Scientist: The target is a response regulatory domain-containing protein from Flavobacteriaceae, possibly just one domain of it, and the binder is a nanobody.

Target: MNNLERLNTILLVDDDEASNFLHSIFINKLDLDVNINSALNGQEAIEFILGKGQEELELPCMVMLDLRMPIMDGWQFMKAYEELVPKKLKDQITIVLVTISDNKEDKERAIANEYIADFSQKPLSDATFKALIHKHYNLATT

Starting nanobody: DVQLQESGGGLVQAGGSLRLSCAASGSISNFYVMGWWRQAPGKEREFVARITSDGIIDLADSVKGRFTISIDSAENTLALQMNRLKPEDTAVYYCFALYERTYWGQGTQVTVSS

Numbering runs sequentially along each chain, without an antibody scheme. Where is the site?

Colleague: It covers target residues Ile49 to Leu59 and much of Glu83 to Gln92, both part helix and part loop. All structures and binding effects here are computed, not measured. Each design is compared with the best so far, the reference.

Scientist: True or false: Y32F+V33M+R101F is predicted to bind less tightly than the starting reference.

Colleague: True, far less tightly. In the reference, CDR1's Tyr32 rests against target Leu59, Lys88 and Leu89, Val33 against target Leu50, and CDR3's Arg101 against target Glu58. The variant has no reliable pose, so no single swap can be blamed.

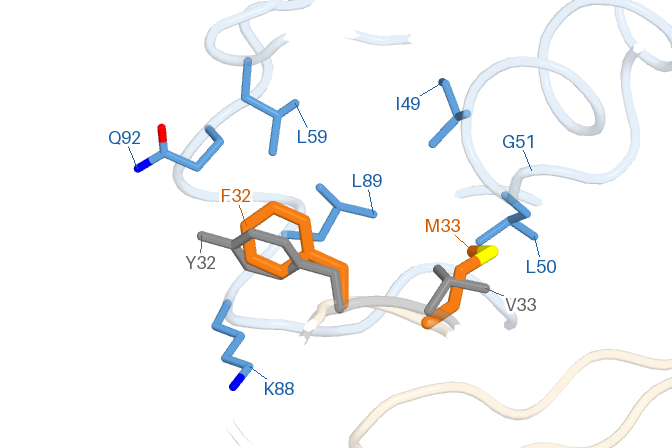
Y32F and V33M on the earlier pose near target Leu50, Leu59 and Lys88, with old side chains gray, new ones orange and target residues blue. Throughout, dashed lines are the polar contacts of just the one model drawn; only those that persist from model to model count as bonds in the text.

Scientist: Does F96V+E100I make a better or a worse predicted binder?

Colleague: A much worse one, with no dependable pose. Both swaps are in CDR3, where Phe96 covers target Gly51 and Glu100 hydrogen-bonds to target Leu59, backbone to backbone. Valine may be too small to cover the glycine, but neither swap is isolated.

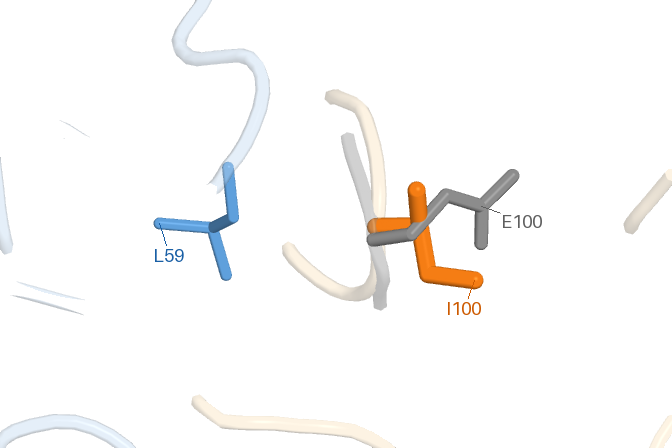
E100I on the earlier pose beside target Leu59.

Scientist: Is predicted binding lost with Y32D+D58Y+R101K?

Colleague: Yes, it falls steeply, and the pose is uncertain. Aspartate puts a charge where the binder's ring meets target leucines, and CDR2's Asp58 gives up its salt bridge to target Lys52. Either might hurt, as might the milder change to lysine.

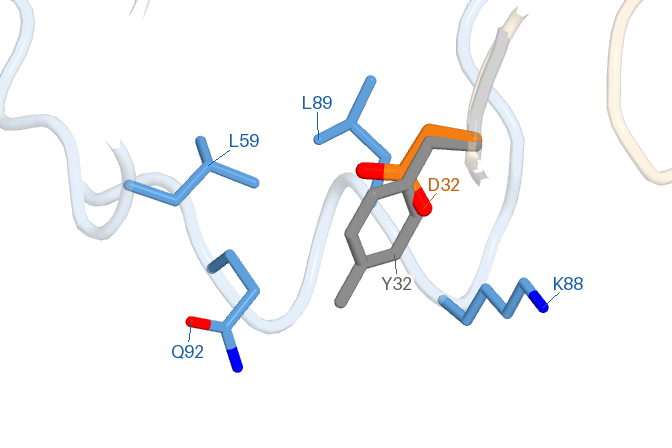
Y32D on the earlier pose near target Leu59, Lys88 and Leu89.

Scientist: True or false: R50V weakens predicted binding.

Colleague: False; it binds more tightly and becomes the reference. CDR2's Arg50 lies against target Leu50, whereas valine meets target Lys52. Removing a positive charge near that lysine plausibly helps. In the framework, Arg45 gains a hydrogen bond to the target's Gln54 backbone, and Trp104 settles against target Glu56.

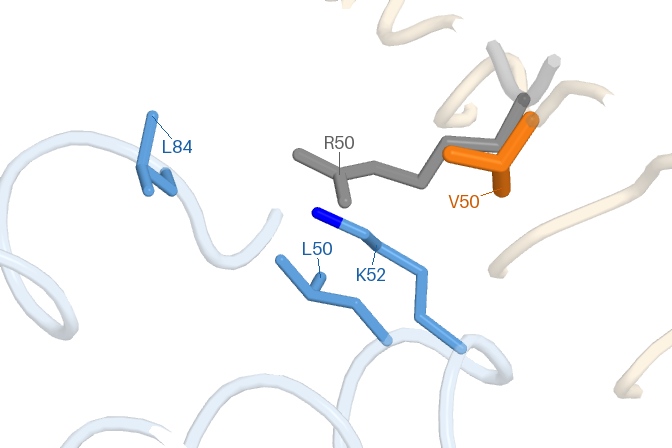
R50V with target Leu50, Lys52 and Leu84.

Scientist: Is D58N+Y99L+E100D modelled as better or worse?

Colleague: Far worse. Binder Asn58 trades the salt bridge with target Lys52 for a hydrogen bond and packing. In CDR3, position 99 only grazes target Leu59 either way, and Asp100 keeps the backbone bond, but Thr102 loses its bond to the target's Leu57 backbone. These modest changes don't readily explain such a drop.

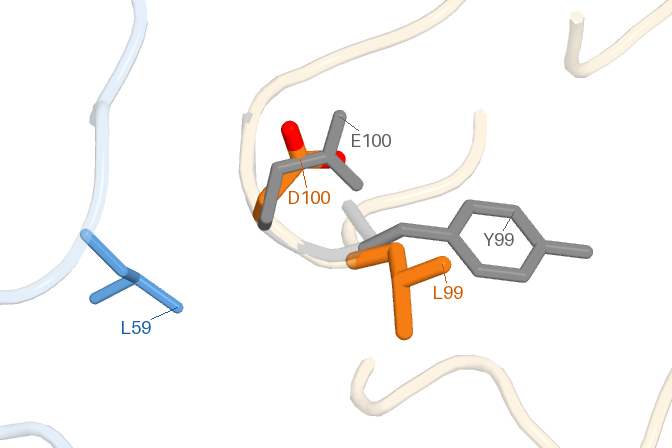
E100D and Y99L beside target Leu59.

Scientist: Does E100F cost predicted binding?

Colleague: Yes, binding declines. The phenylalanine keeps the backbone bond to target Leu59 and reaches target Gln92. However, binder Arg101 leaves target Glu58, and Thr102 loses its bond to target Leu57. The bulky ring may shift CDR3.

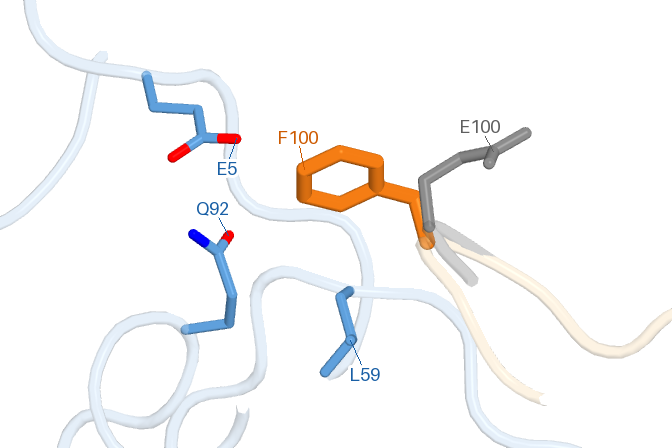
E100F with target Glu5, Leu59 and Gln92.

Scientist: True or false: D58S+Y99L is expected to bind less tightly than the reference.

Colleague: False; it binds more tightly and is the new reference. Binder Ser58 replaces the salt bridge by touching and hydrogen-bonding to target Lys52, while Leu99 still only brushes target Leu59. The same Arg101 and Thr102 contacts disappear as with E100F, so losing them needn't be costly. Since Y99L is tolerated here, the earlier triple swap probably suffers from D58N, E100D or both.

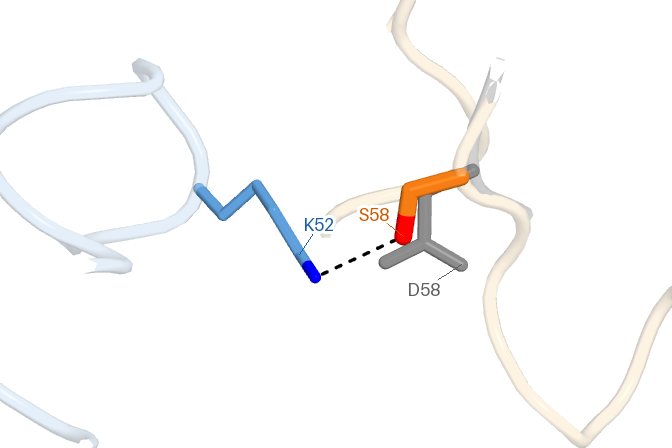
D58S beside target Lys52.

Scientist: Which way does Y32F+F96L move the prediction?

Colleague: Sharply down, with no convincing pose. Binder Tyr32, which in this reference also touches target Gln92, loses its hydroxyl, and the flat ring over target Gly51 becomes a branched chain. Their effects can't be separated.

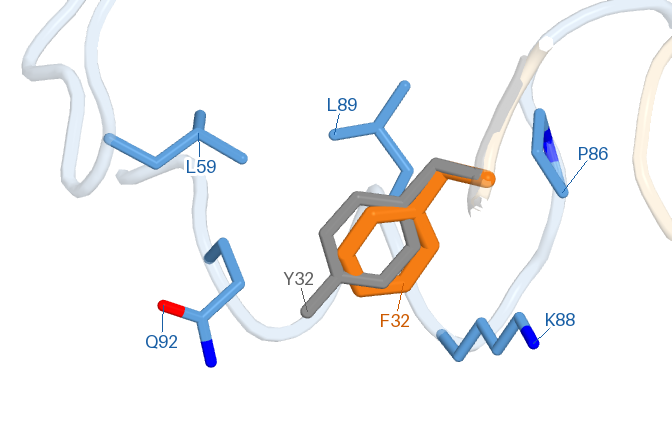
Y32F on the earlier pose near target Leu59, Lys88, Leu89 and Gln92.

Scientist: Is binding expected to suffer with D54P+L99M?

Colleague: Yes, badly, and no pose is trustworthy. CDR2's Asp54 sits against target Pro86 and hydrogen-bonds to the Lys87 backbone. Proline's side chain can't make that bond and may distort the loop. It is the likelier culprit, since binder Leu99 hardly meets the target.

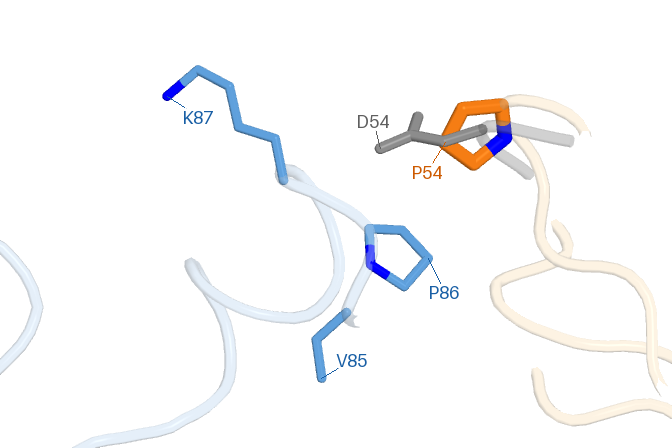
D54P with target Val85, Pro86 and Lys87.

Scientist: True or false: Y32F+L98Q lowers predicted affinity.

Colleague: True, by a wide margin. Binder Phe32 keeps the tyrosine's partners. CDR3's Leu98, though, gives up its contact with target Leu89, and the glutamine hydrogen-bonds to the target's Ile49 backbone instead. CDR1's Ser29 also loses its backbone bond to target Lys88. A polar group in a greasy spot may be the problem, although the missing hydroxyl could matter too.

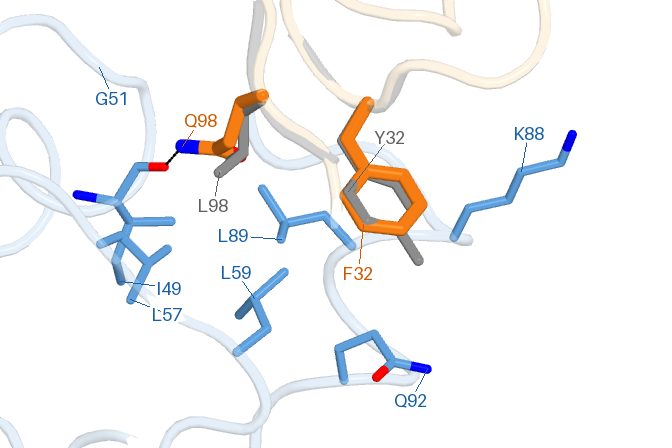
Y32F and L98Q near target Ile49, Leu59, Lys88 and Leu89.

Scientist: Is Y32R+V50L a better or a worse binder in the predictions?

Colleague: Much worse, and it can't be placed reliably. Arginine replaces the binder's ring with a positive charge near target Lys88, while leucine adds bulk where valine meets target Lys52. Repulsion and crowding are both possible.

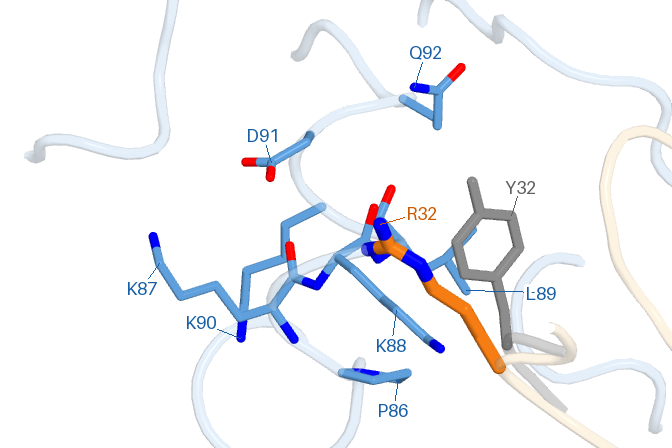
Y32R on the earlier pose near target Lys88, Leu89 and Gln92.

Scientist: Is computed binding lost with V33I+E100S+T102R?

Colleague: No, it's gained, and this becomes the reference. Binder Ile33 keeps target Leu50 and reaches Leu89 too, while Ser100 preserves the backbone bond to target Leu59. Binder Thr102 merely touches target Glu56; arginine adds a salt bridge to it and hydrogen-bonds to the target backbone at Gly51, Gly53, Gln54 and Glu55. That suits an acidic loop with exposed carbonyls, though the swaps share the credit.

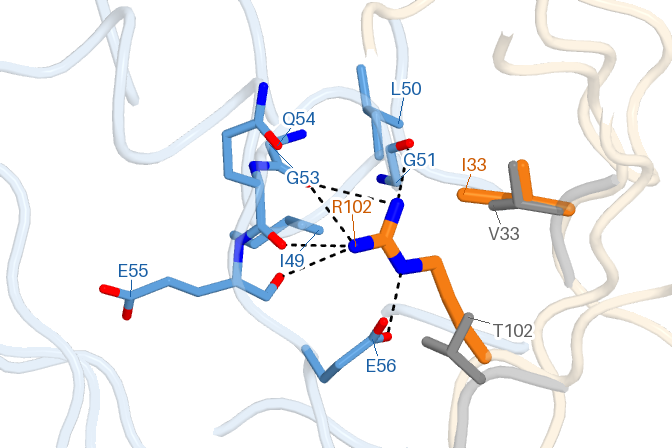
T102R and V33I with target Leu50, Gly51 and Gly53 through Glu56.

Scientist: True or false: I56N+R102E is predicted to bind less tightly.

Colleague: True, it binds less tightly. Binder Glu102 loses the arginine's bonds and puts like charge beside target Glu56, though it bonds to the Leu57 backbone and binder Leu98 picks up target Leu59. In CDR2, Ile56's nonpolar contact with target Leu84 becomes a hydrogen bond to its backbone. The charge reversal probably hurts, but isn't isolated.

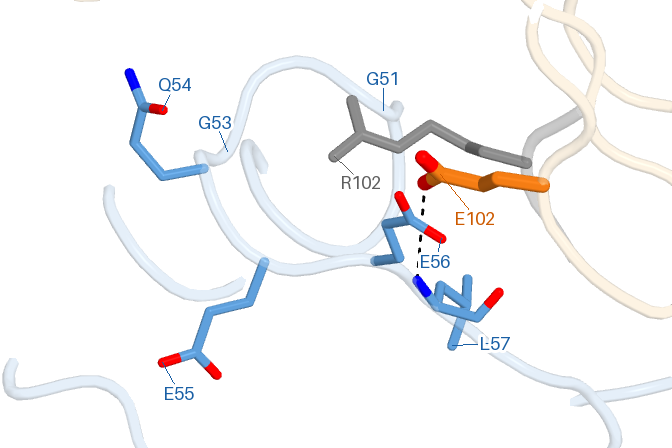
R102E with target Gly51 and Gly53 through Leu57.

Scientist: Does S29D+N30D make the modelled binder better or worse?

Colleague: Neither; it stays comparable, and the reference stands. In CDR1, position 29 still bonds to target Lys88 through its backbone, and position 30 remains at that lysine's fringe. Neither aspartate forms a salt bridge, which may be why the charges add nothing evident.

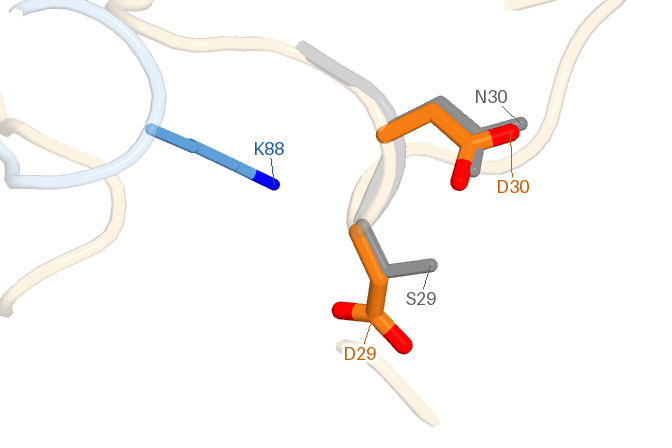
S29D and N30D beside target Lys88.

Scientist: Does predicted binding drop with D54G?

Colleague: Yes, severely, leaving no credible pose. Glycine removes the binder side chain that meets target Pro86 and Lys87, and may loosen CDR2. This lone swap suggests that Asp54 is an anchor.

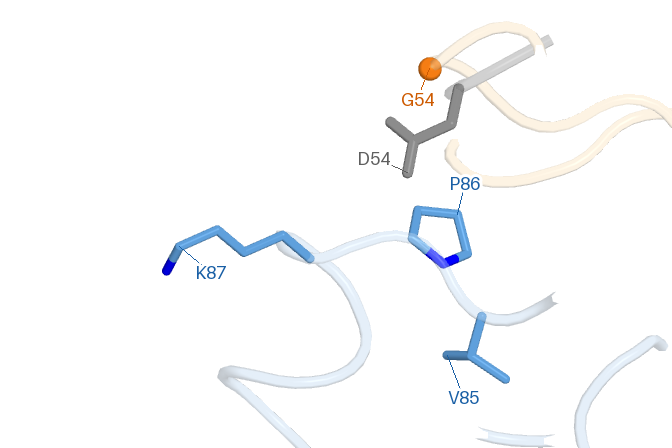
D54G with target Val85, Pro86 and Lys87.

Scientist: Which design is best overall?

Colleague: The one carrying V33I+R50V+D58S+Y99L+E100S+T102R. It is predicted to bind far better than the start, with a confidently modelled interface.

Final nanobody: DVQLQESGGGLVQAGGSLRLSCAASGSISNFYIMGWWRQAPGKEREFVAVITSDGIISLADSVKGRFTISIDSAENTLALQMNRLKPEDTAVYYCFALLSRRYWGQGTQVTVSS

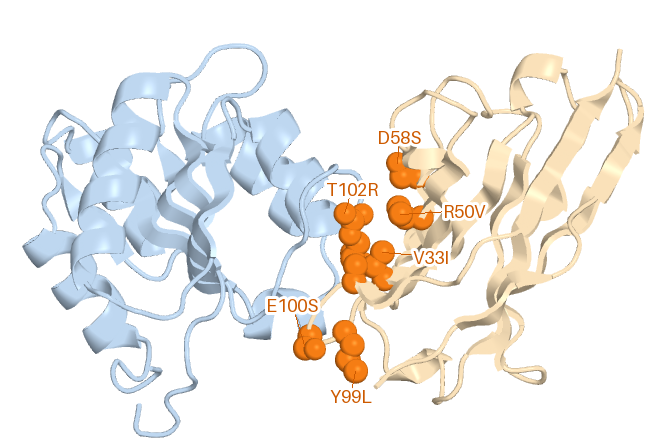
The final complex, with the target pale blue, the binder pale orange and side chains that differ from the start as orange spheres.

Scientist: So what does this target want from a binder?

Colleague: The predictions favor nonpolar cover for target Leu50, Leu59 and Leu89, supplied by binder Tyr32, Ile33 and Leu98, with Phe96 over target Gly51. They favor keeping Asp54 at target Pro86 and Lys87, and Ile56 on target Leu84. Around target Lys52 they prefer small, uncharged Val50 and Ser58, alongside the framework's Trp37 and Phe47. The acidic target loop around Glu56 suits Arg102, while a small serine serves at binder position 100, which bonds through its backbone.

The clearest things to avoid on the binder are glycine at 54, phenylalanine at 100 and arginine at 50. Proline at 54, glutamine at 98, glutamate at 102 and replacements for Tyr32 or Phe96 also look unfavorable, though that evidence comes only from combined swaps.